Target, the putative 4-hydroxy-4-methyl-2-oxoglutarate aldolase of Xenorhabdus doucetiae: MSFTTAPEKSMISKVIEPEQDTCTDIVESWRDISASTLGHLTCEGYLEGLRPVSDNIRLLGNVVTVKVFLPDGGILRDALLLSQPRDVLVIECVGDKKYACWGELRTLAARIKGLAGVIVGGTVTDVVALRKDGFPIFSEGISAVTTRPVEECRGNVNQPVRVAGIDILPGSLAIGDDDGVFILTPQRARDFLPLAKEKEKRDTERRLEMMAQLQTR

Starting design, an 88-residue minibinder: MSKELKKLRKEILDLIEELYEEKGEPAYLIVDDGEMPDSDDDGKPYVSIQINDPNSPPSPYRIKFSDEEEQIEAYKKVIEHLKEKLAE

Co-folded model of the target and the binder:
């Protein structure tokens, strides 16, 4: 029986210990915690200068990293193929950031892969389409100028990257909304989870109390 | 996927594991059939091997193919590349 030439997903060697250093087991526990609640507890991991492309968004997932050497964007295909459902792709751009490395077609590819969002340490394009789509995307800005096809790809995947002055490891937690986006190491995501849950609970209780006071006027 | 491709893939994964055990260099095998949309894509499938060696230039070893025969040859080239890395 003949098989097609369909692609096979990449594999990480078993001698690499990624499960101990990932957030996948606790991502869902962060579902209802806002970025601003985390921002009351720490400023570590805050990606200053990254803004959501669309309004009313939620980004939450396990980080897959990629380093792009502009104006070449070819490594992004490897990053998308490597990614798993509910991953967040974090992109470091080296070179001239007027070359937008992300747009509508790559967003559609990310959605096909089931990604939870993308964080672009550079610029995006196609912003009317991106805003209409509503897929969670953070970027440093917008540009009409895009990456160029090249014959020899440069870049790497799932190695440490640096975005907004923050060193980011694959397996980290990415959490964001309209207020901004944080990256937490797996250990810090575990350490902050109970604190963030308690803060969210207290704020909810206080909000209800204050709303009740408004009603008695 | 043919029996030969499955056998070559297994050999590649075994070499990736050996490279990590002997040199501490994690590596990733990525295979693309060319059907996922991408604005920079020429539409040709490829196999890519990334060796995470901090002392090497950040470049994947990527080989494009058009059919299963070329894919088999691409996998053999990846095997040769990994064996060369092990011998360094």
């Amino acid at each position: 029986m003949s098989f097609t030439t369909a692609p096979e997903k990449s594999m990480i060697s078993k001698v690499i210990e990624p499960e101990q250093d990932t957030c996948t087991d606790i991502v869902e526990s962060w579902r209802d915690i806002s970025a601003s609640t985390l921002g009351h507890l720490t400023c570590e991991g805050y990606l200053e200068g990254l803004r959501p492309v669309s309004d009313n968004i939620r980004l939450l997932g396990n980080v897959v990293t990629v380093k792009v050497f502009l104006p070449d964007g070819g490594i992004l295909r490897d990053a998308l193929l490597l990614s798993q459902p509910r991953d967040v792709l974090v992109i470091e751009c080296v070179g001239d950031k007027k070359y937008a490395c992300w747009g509508e077609l790559r967003t559609l590819a990310a959605r096909i892969k089931g990604l939870a969002g993308v964080i672009v340490g550079g610029t995006v394009t196609d912003v009317v389409a991106l805003r209409k789509d509503g897929f969670p995307i953070f970027s440093e800005g917008i540009s009409a100028v895009t990456t160029r096809p090249v014959e020899e790809c440069r870049g790497n995947v799932n190695q440490p990257v640096r975005v907004a002055g923050i060193d980011i490891l694959p397996g980290s937690l990415a959490i964001g909304d309209d207020d901004g986006v944080f990256i937490l190491t797996p250990q810090r995501a575990r350490d902050f989870l109970p604190l963030a849950k308690e803060k969210e609970k207290r704020d909810t209780e206080r909000r209800l109390e204050m709303m009740a006071q408004l009603q008695t006027r | 996927m043919s029996k030969e491709l499955k056998k070559l893939r297994k050999e590649i994964l075994d070499l990736i594991e050996e490279l990590y055990e002997e040199k501490g260099e994690p590596a990733y095998l990525i295979v693309d059939d060319g059907e996922m949309p991408d604005s920079d894509d020429d539409g040709k499938p490829y196999v890519s091997i990334q060796i995470n060696d901090p002392n090497s230039p950040p470049s994947p070893y990527r080989i494009k193919f058009s059919d299963e025969e070329e894919q088999i040859e691409a996998y053999k080239k990846v095997i040769e590349h990994l064996k060369e890395k092990l011998a360094e």

The site centers on a target helix bearing charged R77 and D78 beside nonpolar L81 and L82. Around it lie the target's N-terminal stretch from P7 to E19, a helix carrying R106, and loop residues between T147 and Q159. All structures here are computed, and every verdict on binding comes from prediction rather than measurement.

## Step 1: I30V and P58L

In the starting design, strand residue I30 rests against target D78 and L81, and loop residue P58 against target F69 and G155. The mutations are predicted to be tolerated, without gain, so the start remains the current lead. V30 keeps its partners and adds target L82. L58 loses F69 but retains the backbone hydrogen bond to G155, suggesting that the proline ring is dispensable.

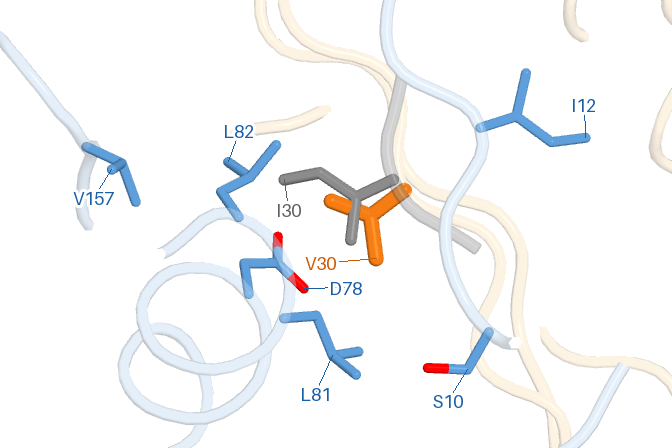
I30V near target D78, L81 and L82, with the old side chain gray, the new one orange and target residues blue. Only one of the repeated predictions is pictured each time, with dashes for its possible hydrogen bonds; a bond that most other predictions lack is treated as absent in the text.

## Step 2: P37T and S48L

Binder loop residue P37 grazes target R77, L105, A109 and I112, while strand residue S48 hydrogen-bonds to target D78. The pair is strongly disfavored by the calculation and dropped. No reliable pose emerges. Placing leucine against a carboxylate is a plausible cause, though P37T may contribute.

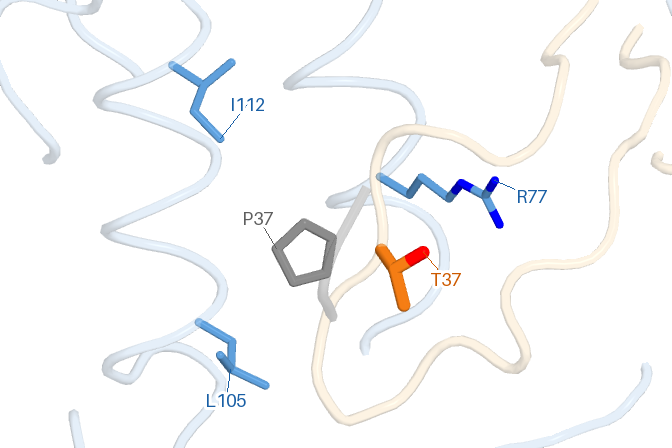
P37T with target R77, L105 and I112.

## Step 3: P26S and Q50N

Binder P26, in a loop, only brushes target I16. Q50, on the second strand, contacts target N156 and hydrogen-bonds to the V157 backbone. This change is expected to enhance affinity, and both mutations enter the current lead. S26 hydrogen-bonds to target E17, while the shorter amide of N50 bonds to target D78 and lies against V157. Either new partner for a carboxylate could explain the gain.

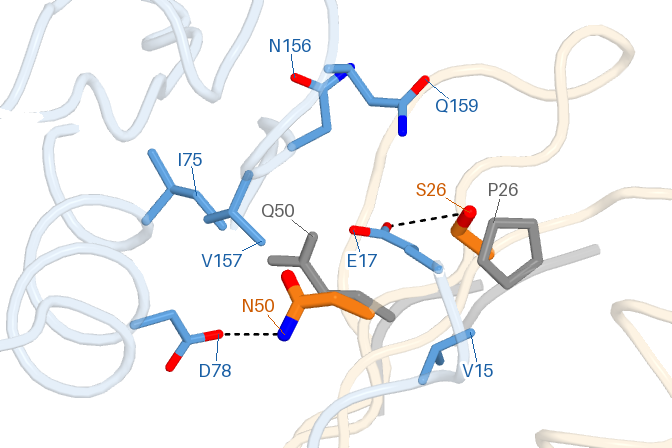
Q50N and P26S with target E17, D78, N156 and V157.

## Step 4: S26M and S59H

These binder loop serines hydrogen-bond to target E17 and the C153 backbone, respectively. The calculation is essentially indifferent, and the current lead stands. M26 trades its hydrogen bond for nonpolar contact with target I16 and P18, while H59 keeps the C153 bond and reaches target R154. Gains and losses may roughly cancel.

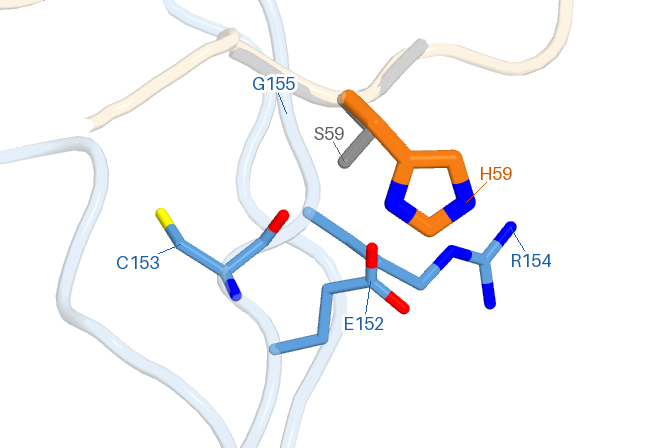
S59H beside target C153 and R154.

## Step 5: Y28A and Y46P

On the binder's first strand, Y28 touches target K14, L82, V157 and N158. On the second, Y46 lies against target R77 and hydrogen-bonds to D78. Replacing both is predicted to be severely damaging. A28 only skims target S13 and K14, P46 has no lasting contact, and the pose shifts. Lost aromatic surface probably matters, and proline may also distort the strand.

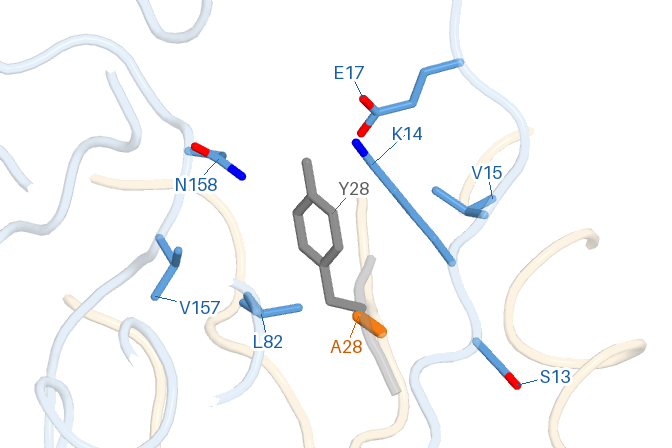
Y28A amid target K14, L82, V157 and N158.

## Step 6: E35F and Y46N

Binder loop residue E35 scarcely reaches target R77, whereas Y46 engages both R77 and D78. These mutations are expected to reduce affinity. F35 remains marginal and N46 makes no stable contact. The missing tyrosine is the likelier cause, since asparagine offers neither its reach nor its broad ring.

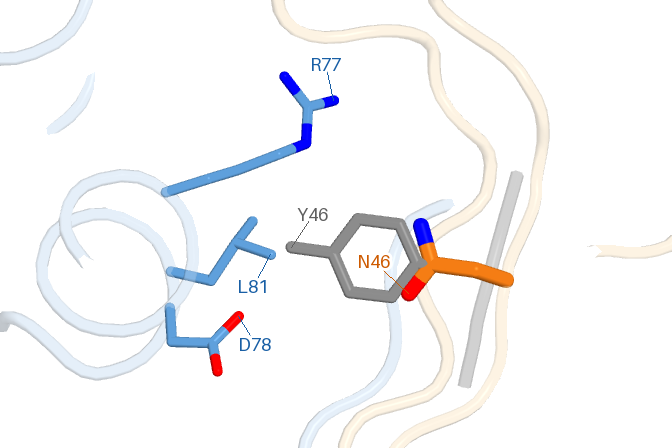
Y46N facing target R77, D78 and L81.

## Step 7: D38E and N52T

In the binder's loops, D38 forms a salt bridge with target R106, and N52 touches target Q159. The calculation disfavors the pair. E38 loses the bridge despite keeping its charge, and T52 hardly meets Q159. Binder D41 also loses its bridge to target R77, so the acidic loop may depend on side-chain length as well as charge.

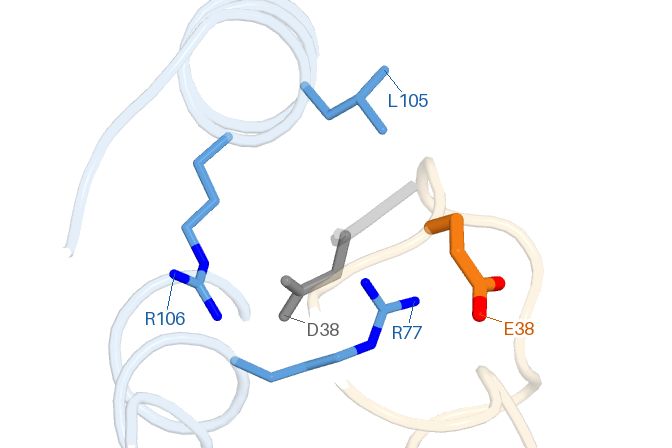
D38E near target R77, L105 and R106.

## Step 8: D32S and I63V

Binder D32, on the first strand, forms a salt bridge with target R77, touches L81 and hydrogen-bonds to S10. Binder I63, on the third, has no persistent target contact. The pair is predicted to be advantageous and joins the current lead. S32 hydrogen-bonds to R77, as does the backbone of binder E35, while V63 stays off the interface. Binder M36 gains target I112, and binder D40 gains target R148. The smaller serine may let the following loop settle better, though V63 could act through the fold.

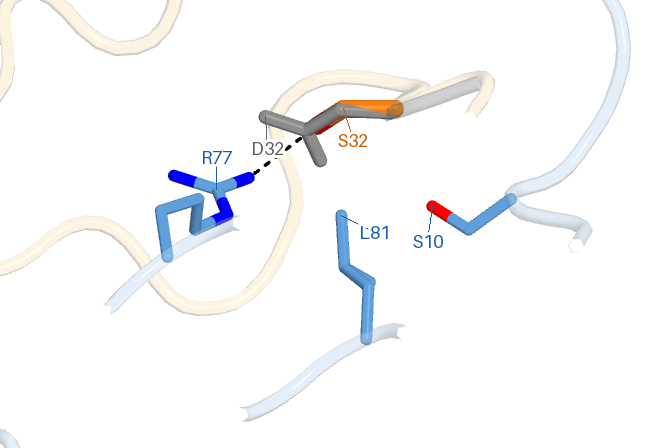
D32S with target S10, R77 and L81.

## Step 9: V31E and N52K

Binder strand residue V31 meets target M11 through packing and backbone pairing, and N52 hydrogen-bonds to target Q159. Affinity is expected to fall sharply. E31 nearly loses M11, perhaps because a charge suits this nonpolar neighbor poorly. K52 gains a salt bridge with target E17, but binder P58 loses target F69 and G155, so either mutation could be responsible.

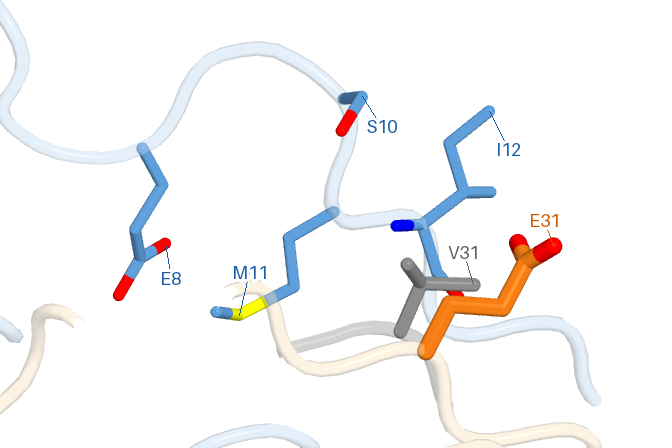
V31E beside target S10 and M11.

## Step 10: L29Y and D33T

Binder strand residue L29 pairs with the backbone of target S13. Loop residue D33 touches target K9 and hydrogen-bonds to both the side chain and backbone of S10. The change is disfavored by the calculation. Y29 preserves the pairing and adds target E8 and M11, but T33 keeps only part of the S10 network. Aspartate's carboxylate may be worth more than those additions.

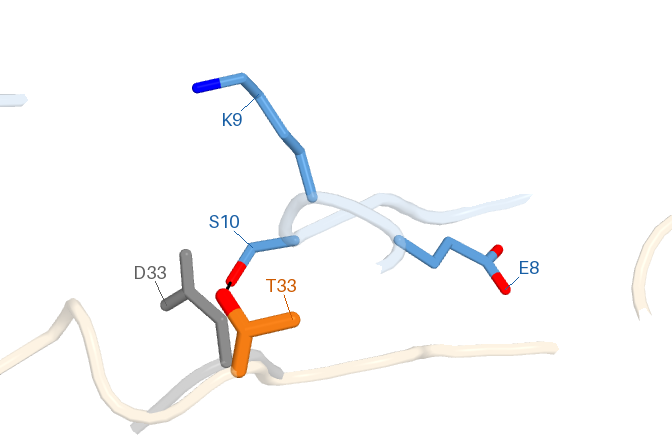
D33T next to target K9 and S10.

## Step 11: V31Y and P60L

Binder V31 lies along target M11, and loop residue P60 nestles against target I75, C153 and R154. The mutations are predicted to be highly damaging. Y31 spreads across target E8 to M11, while L60 gains a backbone bond to C153 but loses R154. Binder E35, M36 and D38 also lose contacts, hinting that the extra bulk disturbs the fit elsewhere.

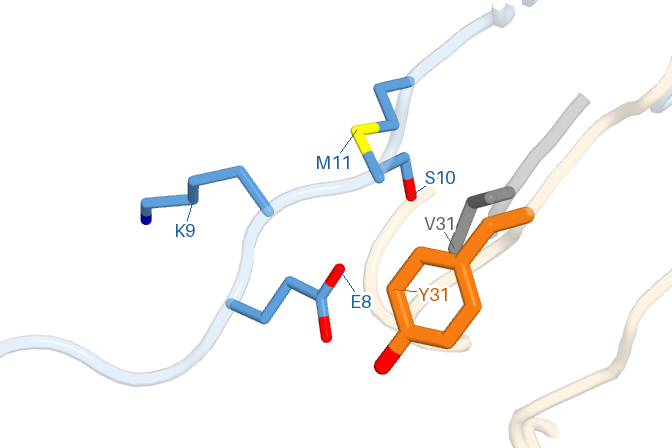
V31Y along target E8, K9, S10 and M11.

## Step 12: E17Y and I30M

The binder's own E17, in its first helix, grazes target V15, and I30 sits against target I12, D78 and L81. The calculation heavily disfavors this pair. Y17 gains contact with target V15 and I16, but M30 loses I12. A beta-branched side chain may support the strand better than flexible methionine, although Y17's effect cannot be separated.

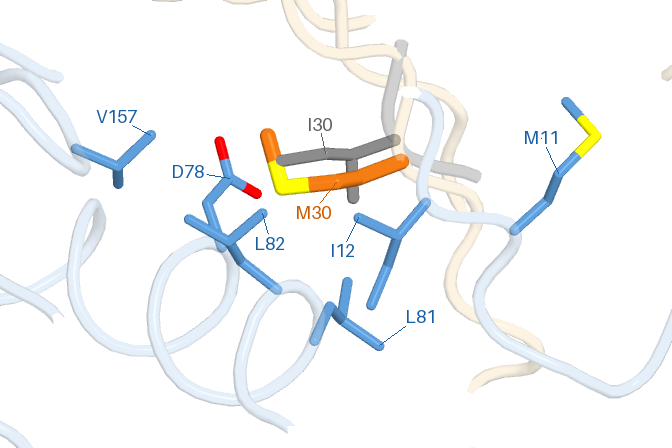
I30M among target I12, D78 and L81.

## Step 13: Y28F and G34L

In the current lead, Y28 contacts target K14, L82 and V157 and hydrogen-bonds to N158. Binder loop residue G34 lightly touches target R77. These mutations are expected to reduce affinity greatly. F28 loses the hydrogen bond and V157. L34 gains a backbone bond to R77, yet binder M36 loses target I112 and K113. The missing hydroxyl, the loss of glycine's flexibility, or both may be responsible.

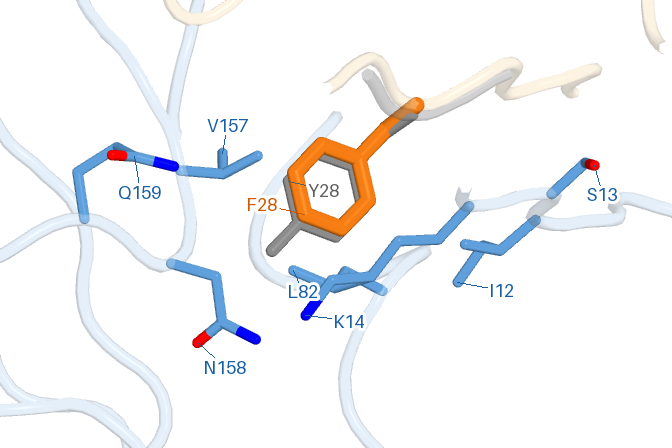
Y28F with target K14, L82, V157 and N158.

## Step 14: I30V and Y46H

Binder I30 contacts target I12, D78 and L81, while Y46 covers target R77 and hydrogen-bonds to D78. A large loss of affinity is predicted. V30 gives up L81, and H46 keeps R77 but loses D78. Because I30V is tolerated in step 1, albeit in a different background, suspicion falls mainly on the shorter histidine.

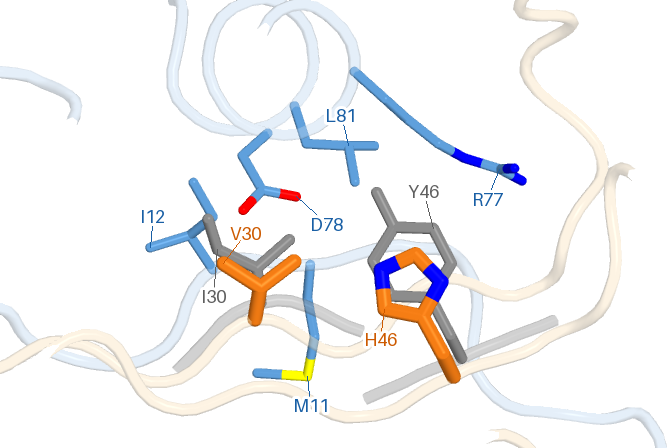
I30V and Y46H with target I12, R77, D78 and L81.

## Step 15: L29V and E68K

Binder L29 shares backbone hydrogen bonding with target S13, while E68, in the binder's second helix, has no regular target partner. The pair is predicted to be damaging. V29 extends the pairing to target K14, and K68 forms a salt bridge with target E8. However, binder N50 loses target D78 and V157, so gains at the edge may come at the center's expense.

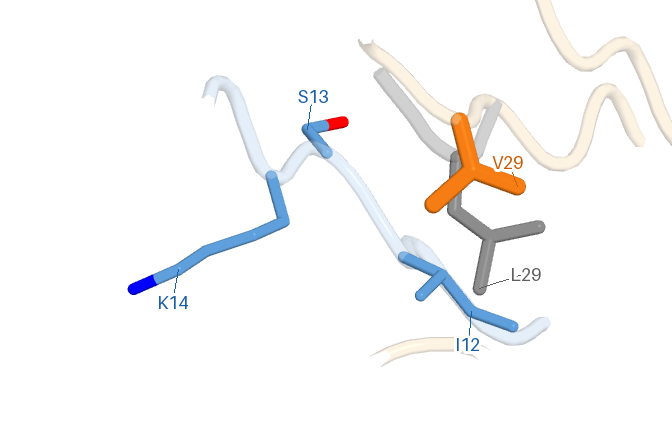
L29V alongside target I12, S13 and K14.

## Step 16: L29I and D33S

Binder L29 pairs with target S13, and D33 holds target K9 and S10. The calculation strongly disfavors the change. I29 touches S13 without the backbone pairing, S33 retains only part of the S10 network, and binder S32 loses its bond to target R77. Together the mutations seem to loosen the first strand's hold.

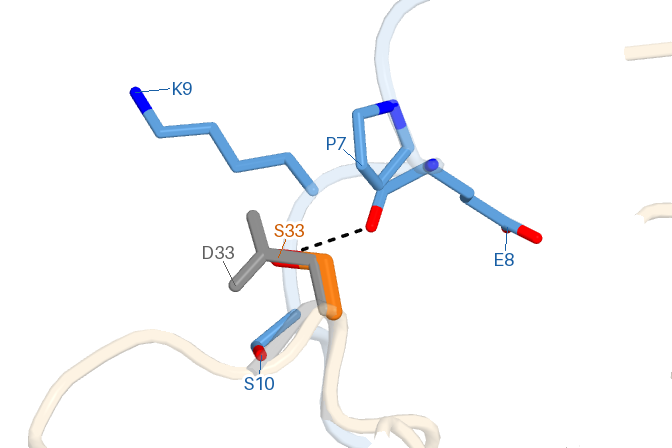
D33S near target K9 and S10.

## The resulting design

The best design by prediction comes from step 8 and carries P26S, D32S, Q50N and I63V: MSKELKKLRKEILDLIEELYEEKGESAYLIVSDGEMPDSDDDGKPYVSININDPNSPPSPYRVKFSDEEEQIEAYKKVIEHLKEKLAE

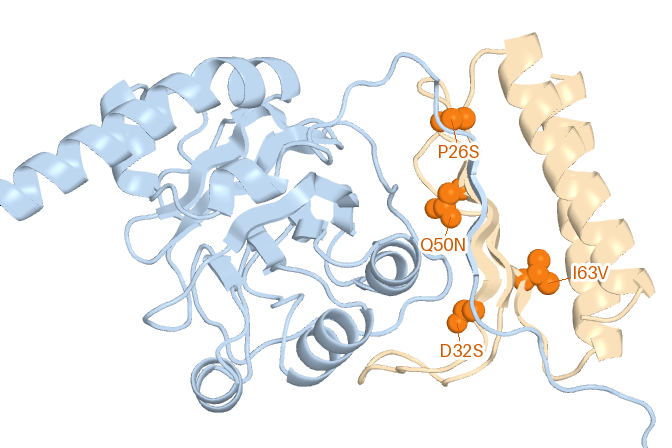
The final complex, with the target pale blue, the binder pale orange and side chains that differ from the start as orange spheres.

## What this target wants

Mutations come in pairs throughout, so preferences at single positions are inferences. At the center, the predictions favor polar partners for the target's charged helix: binder Y46, S48, N50 and R62 around target D78, and binder S32 and D41 at target R77. In the binder's adjoining loop, the favored design keeps aspartates at 38 and 40 for target R106, and nonpolar M36 against target A109 and I112.

Along the binder's first strand and flanking loops, the predictions favor tyrosine at 28, leucine at 29, compact branched nonpolar residues at 30 and 31, and aspartate at 33, with backbone pairing to target M11 and S13. Binder positions 26, 58 and 59 appear more permissive.

The calculations argue against replacing binder Y28 or Y46, putting a nonpolar residue at 48, adding charge or bulk at 31, or disturbing binder G34, N52 and P60. Extra peripheral contacts are not predicted to help when established ones are lost in exchange.